Designing a minibinder for bacterial hypoxanthine phosphoribosyltransferase

The target is hypoxanthine phosphoribosyltransferase, with this sequence: MAAHPAPDRAPSGLVPLPPEQAVREVLLTEAQIQQRVRELGQEISRDYAGLAPILVTVLKGGLYFLADLSRVLTIPVALDFMAITSYAARPSSGVVRLIKDLDEEITGRHVILVEDIIDTGLTAAYLLRTLSARDPASLHICTLLERTAHRIVDTLPIRYRGFAIPDVFVVGYGLDFRQWYRTLPYIGVLNEALLQP

The starting binder: SKEVEAIAKQFGISSEEDWKKLLEIASLLKEVARDFKEYRKLVKKVKKIKKELKEKGIPEKVLVDIIFFLLEVKAERQ

The predicted pose of the binder on its target:
């Protein structure tokens, strides 16, 4: 029986601070989030009864909200995913680019775009333009969070709204800082002073 | 250029001043903020310019279409 080696420790500059140091306060508890998810699921199940909607989210941030929302729905639904580059990920291009498109045809389907957060609304506007060109029967947004202080695009078809949040940087429940903290079951306010390189 | 002017007319933008404001929005949206405070400043500038354009009667849908067009055109010239 061979012993396996202990894993090497990552350099200190690559390991994020633990949540108790990085998060200065819990903005939305796990219980608050899960209760709101159930409420939104009831509304969607009522409104889309008989329509067999397809729920679409953008990876990675939307993964947790979509998963939890889909499991509380009481109507048949399909799921699909998209992935896009952030503007900063491609400095030479300066463009948001679609990395993964939908697997399913959405022409004539009832589509719900499920978002973790709407901040400026630019990403949502891009996605709506892209999906609308495929002639769905309907296209609406369900968002867990809104940070309305930063809203640039005002005319979005947001049919379901989880929470309005203040002008703070948040992590958890899919929302990240440098890919960390997505797995927290709550949404917390990040301590910006602890984010210096 | 004559091509840029033709495109502006296609979207119904006849004022050179208005077109320059749209180019400024596109430029601001391409900036990489170092922290959340700078991000807020960039967003505030974009919102101010967008408000000025809306007060001139340009519909938001047209503004958004032009902004994404401008962002795509620059990327295609890399």
């Amino acid at each position: 029986m061979a012993a396996h080696p202990a894993p090497d420790r990552a350099p200190s500059g690559l390991v994020p601070l633990p949540p108790e140091q990085a998060v200065r306060e819990v903005l939305l508890t796990e219980a608050q989030i899960q209760q709101r998810v159930r409420e939104l699921g009831q509304e969607i199940s009522r409104d889309y009864a008989g329509l067999a909607p397809i729920l679409v989210t953008v990876l990675k941030g939307g993964l947790y909200f979509l998963a939890d929302l889909s499991r509380v729905l009481t109507i048949p639904v399909a799921l699909d995913f998209m992935a896009i580059t952030s503007y900063a990920a491609r400095p030479s291009s300066g463009v948001v680019r679609l990395i993964k498109d939908l697997d399913e045809e959405i022409t004539g389907r009832h589509v719900i775009l499920v978002e973790d957060i709407i901040d400026t609304g630019l990403t949502a506007a891009y996605l709506l333009r892209t999906l609308s060109a495929r002639d769905p029967a309907s296209l609406h947004i369900c968002t867990l969070l809104e940070r309305t202080a930063h809203r640039i695009v005002d005319t979005l078809p947001i049919r379901y709204r989880g929470f309005a949040i203040p002008d703070v940087f948040v992590v958890g429940y899919g929302l990240d800082f440098r890919q960390w903290y997505r797995t927290l079951p709550y949404i917390g306010v990040l301590n910006e002073a602890l984010l210096q390189p | 250029s004559k091509e840029v002017e033709a495109i502006a007319k296609q979207f119904g933008i006849s004022s050179e001043e208005d077109w320059k404001k749209l180019l400024e929005i596109a430029s601001l949206l391409k900036e990489v903020a170092r922290d959340f405070k700078e991000y807020r400043k960039l967003v505030k500038k974009v919102k101010k310019i967008k408000k000025e354009l809306k007060e001139k009667g340009i519909p938001e849908k047209v503004l958004v279409d032009i902004i994404f067009f401008l962002l795509e055109v620059k990327a295609e010239r890399q």

Every structure and binding effect described here is a computed prediction, and nothing has been measured.

1. What does E60→R do in the binder's fourth helix? The variant scores below the starting design. Although E60 sits near a like charge, the target's D154, it lies against V153, D154 and T155 and hydrogen-bonds to the last two. Arginine only grazes this loop, and the binder's K47 and K50 also lose contacts. Those hydrogen bonds seem to be worth more than a complementary charge.

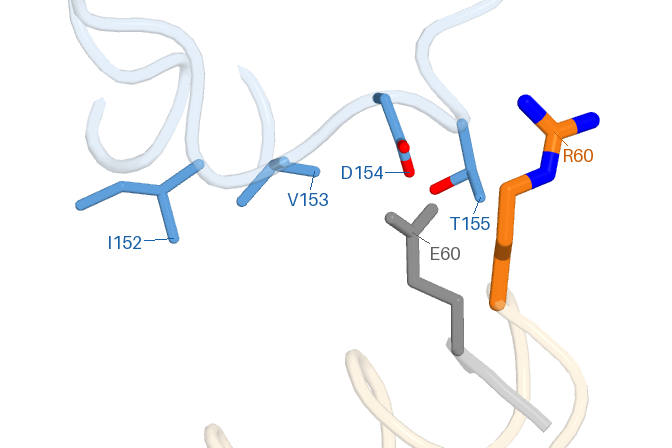
E60→R near the target's I152 to T155, with the old side chain gray, the new one orange and target residues blue. The close-ups each come from a single predicted structure, whose polar contacts are dashed; some don't hold up in repeat predictions, and the text doesn't count them.

2. How do E31→D, K47→Y and K50→R fare together? They score far below the starting design, which remains the current lead. In the binder's third helix, tyrosine loses K47's hydrogen bond to the target's A149 backbone. Arginine keeps K50's salt bridge to the target's D154 but drops its bond to the I152 backbone. Loop position 31 makes no steady contact either way. The lost backbone bonds are a plausible cause, though no swap is isolated.

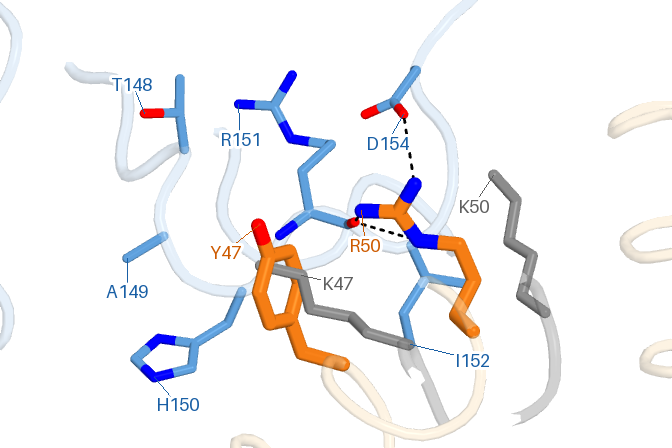
K47→Y and K50→R beside the target's A149, R151, I152 and D154.

3. Does it matter if D65→E lengthens an acid in the fourth helix? The score is about level with the current lead's, and the swap is not kept. Both acids form a salt bridge with the target's R129. Glutamate also rests against that arginine, and the binder shifts so that its V73 meets the target's Y126, with no clear benefit.

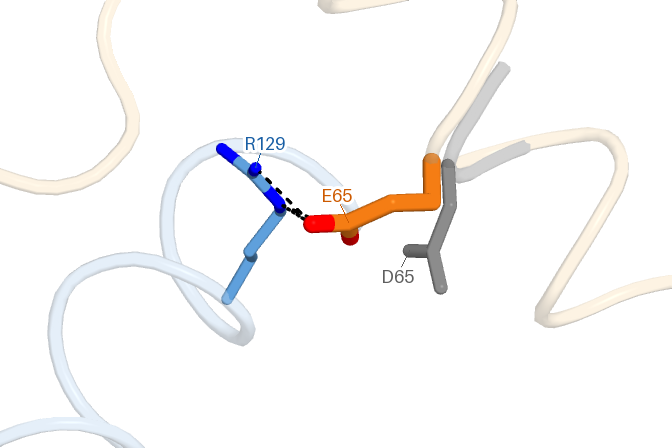
D65→E next to the target's R129.

4. What comes of combining K54→T, E60→H and D65→T? This variant scores below the current lead. Histidine keeps the hydrogen bond to the target's D154 backbone but loses those to T155, while T65 gives up the salt bridge to the target's R129. Position 54 has no steady partner before or after. Either polar loss could contribute, as could the binder's K50 letting go of the target's I152 backbone.

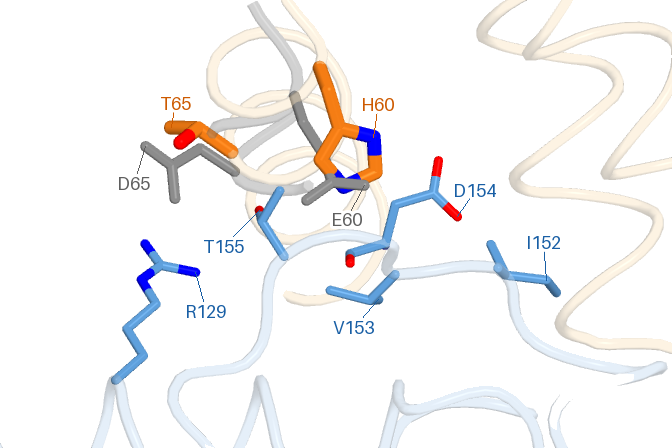
E60→H and D65→T with the target's R129 and I152 to T155.

5. What happens with V64→N in the fourth helix? It scores below the current lead. Valine sits against the target's V153, whereas asparagine only brushes it and its neighbors. The binder's K50 also loses its salt bridge to the target's D154. A polar amide probably suits this greasy spot less well than a hydrocarbon of similar size.

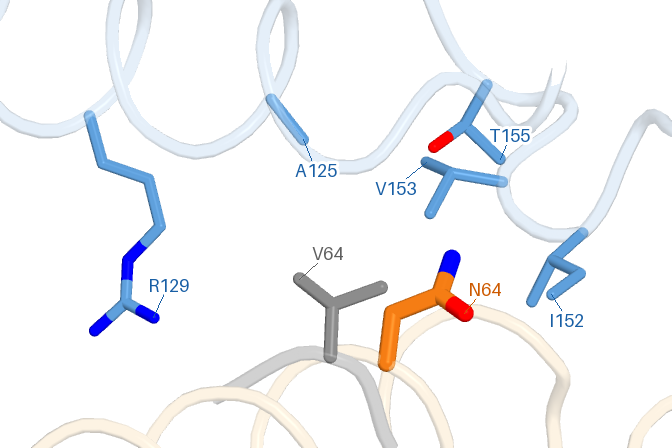
V64→N among the target's I152, V153 and T155.

6. How does F36→W, a larger ring in the third helix, compare? It roughly ties the current lead, so phenylalanine stays. Both rings nestle among the target's R147, H150, V168 and F169, and tryptophan also reaches L195. Meanwhile the binder's R40 loses its hydrogen bond to the target's D167 backbone, which may cancel the gain.

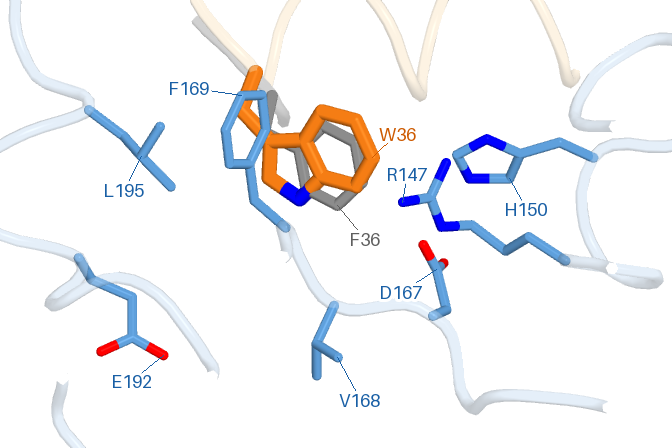
F36→W amid the target's R147, H150, V168, F169 and L195.

7. Where do L29→V, K30→L and Q78→D leave the design? They put its score below the current lead's. In the second helix, valine still meets the target's L122, and position 30 stays at the fringe of the interface. The terminal residue 78 has no steady partner. The binder gains contacts with the target's Y87 and V95, but its K47 leaves R151. These small changes do not clearly explain the drop.

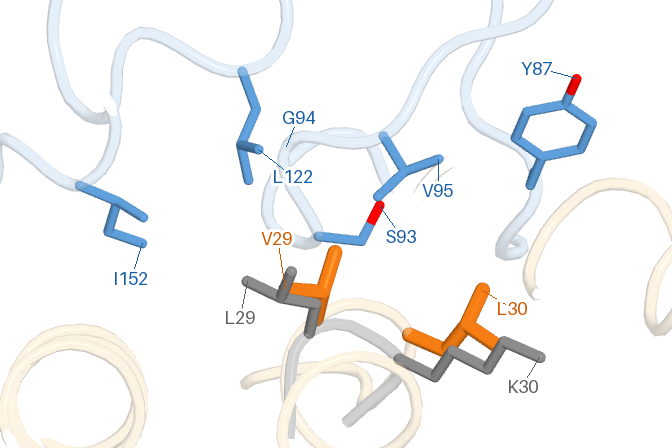
L29→V and K30→L near the target's S93, G94 and L122.

8. What if L29→V comes with K30→I and A75→I? This combination scores below the current lead too. V29 keeps the target's L122, I30 skims S93, and I75 touches V95 as alanine did. The binder moves, however, parting its F68 from the target's L122 and its K47 from R151. Both variants with V29 fall short, which hints that leucine fits better, but the swap is never tested alone.

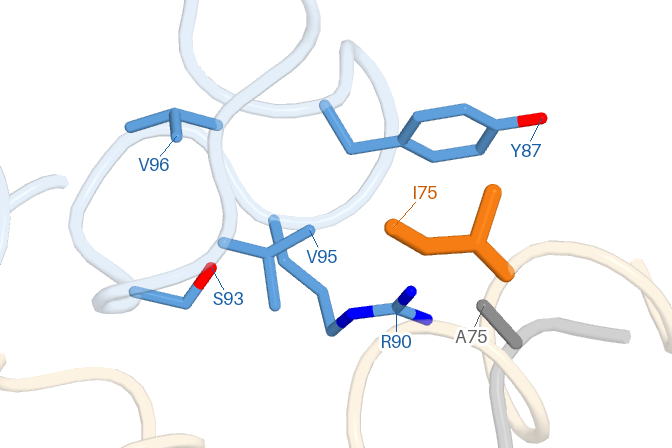
A75→I beside the target's Y87 and V95.

9. What is the effect of K47→Q by itself? The variant scores above the current lead and takes its place. Lysine hydrogen-bonds to the target's A149 backbone and leans on R151, while glutamine bonds to the backbone of both. An amide can donate and accept hydrogen bonds, which probably suits this exposed main chain. Removing a positive charge beside the target's arginine may also help.

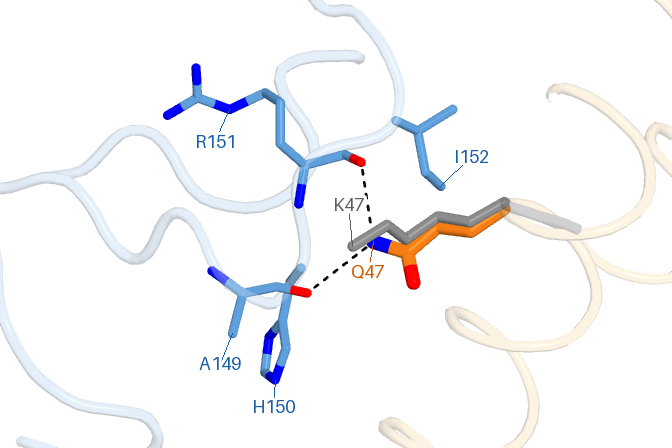
K47→Q along the target's A149 to I152.

10. With Q47 in place, how do V43→S, V46→I and D65→W perform? Their score falls below the current lead's. Serine hydrogen-bonds to the target's H150 but loses valine's contact with I152, which I46 still touches. Tryptophan lies against the target's R129 without the salt bridge. The binder also resettles, drawing its F36 off the target's H150 and its F68 off R129. Lost packing and lost charge pairing may both contribute.

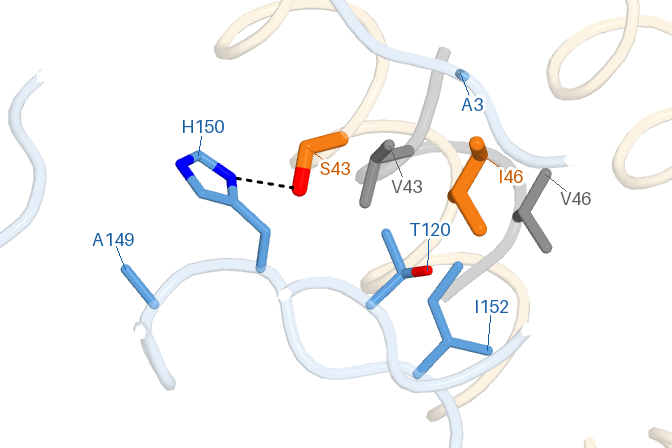
V43→S and V46→I by the target's H150 and I152.

11. What follows from A33→L, Y39→R and Q47→S? The result scores below the current lead. L33, in a binder loop, finds new contacts with the target's Y87 and L122. R39 replaces tyrosine's hydrogen bond to the target's D119 with a salt bridge, but brings positive charge close to R147. Serine, probably too short, loses glutamine's bonds to the target backbone. In the altered pose, these drawbacks seem to outweigh the gains.

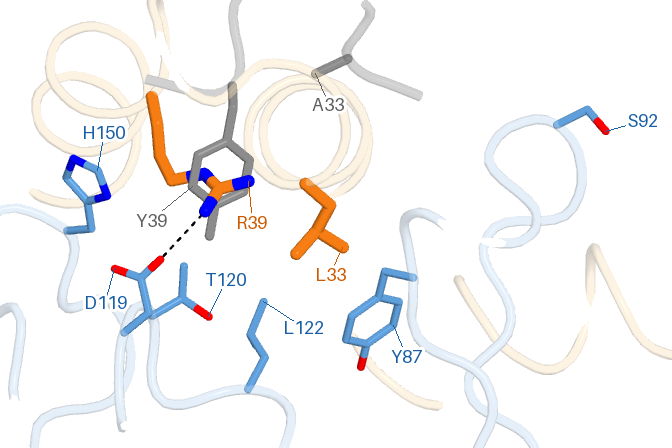
A33→L and Y39→R with the target's Y87, D119, L122 and H150.

12. How does the trio E31→D, Y39→F and F68→L compare? It scores about the same as the current lead and is set aside. D31 has no steady partner, and F39 stays against the target's H150 but lacks the hydroxyl that bonded to D119. In the fourth helix, L68 keeps the target's A125, Y126 and R129 while losing L122. The binder's K54 gains a salt bridge to the target's D154 as E60 loses its bonds to T155, so gains and losses may balance.

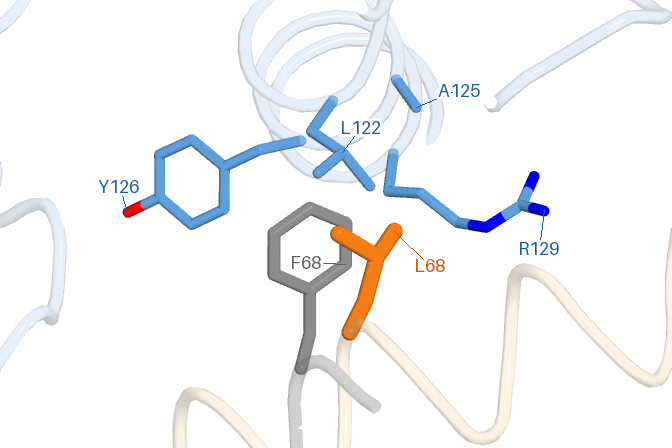
F68→L facing the target's L122, A125, Y126 and R129.

13. What do L29→F, F36→N and L71→K do as a set? They score far below the current lead. F29 still meets the target's L122 and K71 settles against V95, but N36 keeps none of the ring's contacts with R147, H150, V168, F169 and L195. The binder repositions, and its R40 loses the bond to the target's D167 backbone. Emptying the aromatic site is the likeliest cause, although the other swaps may share the blame.

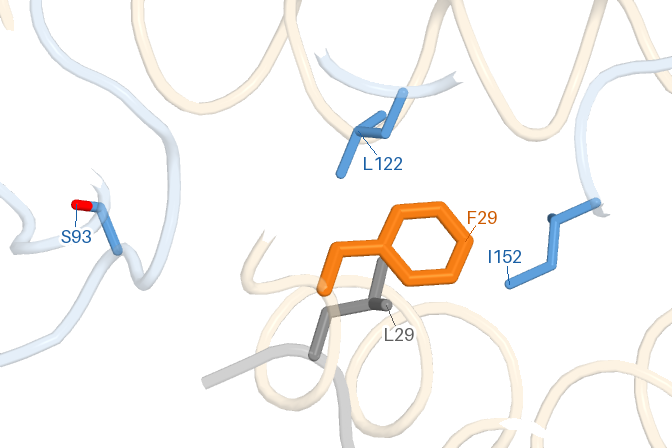
L29→F near the target's S93, L122 and I152.

14. Does D35→S, in the loop before the third helix, make a difference? The score hardly moves from the current lead's, and aspartate stays. It only brushes the target's L195 and P197, and serine only brushes L195, so there seems to be little here to gain or lose.

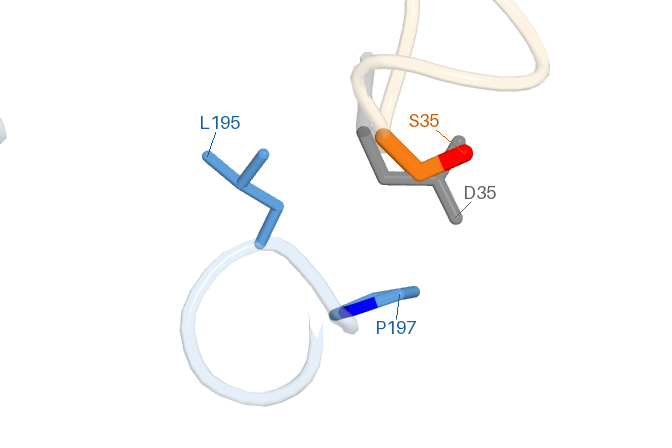
D35→S near the target's L195 and P197.

15. What about L42→I, F68→L and F69→D together? This variant scores above the current lead, and all three swaps carry forward. Position 42 makes no steady target contact, and L68 behaves as in variant 12, with the same changes at the binder's K54 and E60. Where F69 had no partner, D69 forms a salt bridge with the target's R129, which the binder's D65 backbone now hydrogen-bonds as well. Tighter pairing with this arginine is the most plausible source of the gain, though F69→D is not isolated.

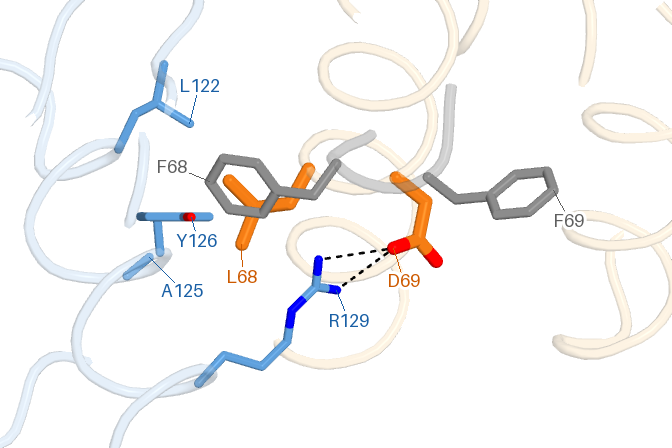
F68→L and F69→D beside the target's L122, A125, Y126 and R129.

16. What does reversing a charge with E76→K do, late in the fourth helix? The variant scores on a par with the current lead and is not adopted. Neither side chain steadily touches the target, which fits the lack of effect. A new contact between the binder's L71 and the target's V95 brings no evident advantage.

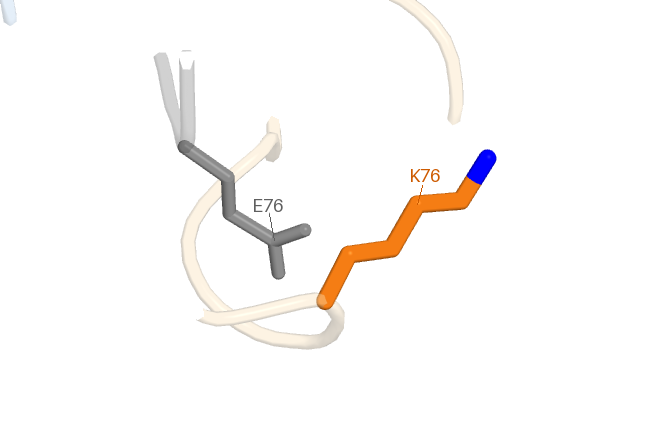
E76→K, with the old binder laid onto the new pose and no target residue close enough to draw.

17. And if E76→K is joined by K30→L and V32→E? The variant scores above the current lead and replaces it. K30 grazed the target's R90 and S93, while L30 has no steady contact. In the adjoining binder loop, V32 grazed the target's R90 and E32 grazes A88 and A89. Since E76→K alone changed little, the other swaps probably matter. Less positive charge near R90 could help, but these faint contacts do not explain the gain.

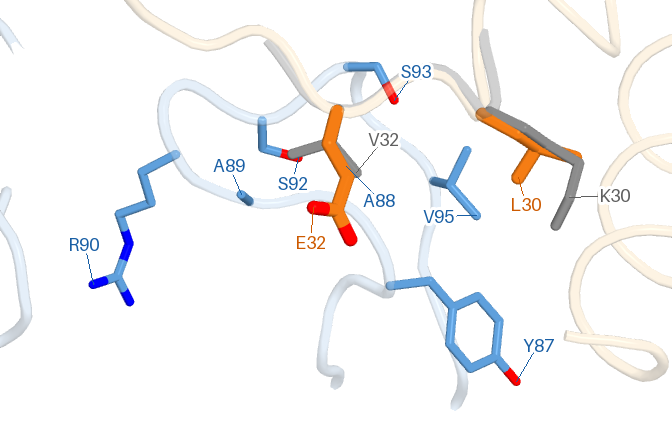
K30→L and V32→E by the target's A88, A89, R90 and S93.

Variant 17 is the best design overall and scores far above the start, with a confidently predicted interface. It carries K30→L, V32→E, L42→I, K47→Q, F68→L, F69→D and E76→K.

Its sequence: SKEVEAIAKQFGISSEEDWKKLLEIASLLLEEARDFKEYRKIVKKVQKIKKELKEKGIPEKVLVDIILDLLEVKAKRQ

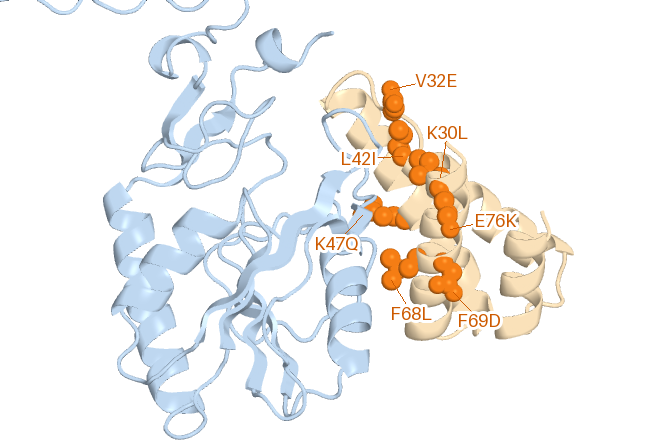
The final complex, with the target pale blue, the binder pale orange and side chains that differ from the start as orange spheres.

The predictions favor a binder whose third and fourth helices carry most of the interface. Position 36 suits an aromatic ring, phenylalanine or tryptophan, against the target's R147, H150, V168 and F169. Beside it, the binder's Y39 bonds to the target's D119, and R40 pairs with D167.

Along the target's loop from A149 to T155, the predictions favor side chains that hydrogen-bond to the backbone: the binder's Q47, K50 and E60. Small hydrophobic residues at binder positions 43, 46 and 64 cover the target's I152 and V153. On the target helix from L122 to R129, the favored partners are leucine at binder position 29, leucine or phenylalanine at 68, and acids at 65 and 69 to pair with R129.

The predictions argue against arginine at binder position 60 and asparagine at 64. Less certainly, because these swaps came in groups, they also disfavor losing the ring at 36, the acid at 65 or the backbone hydrogen bonds at 47 and 50.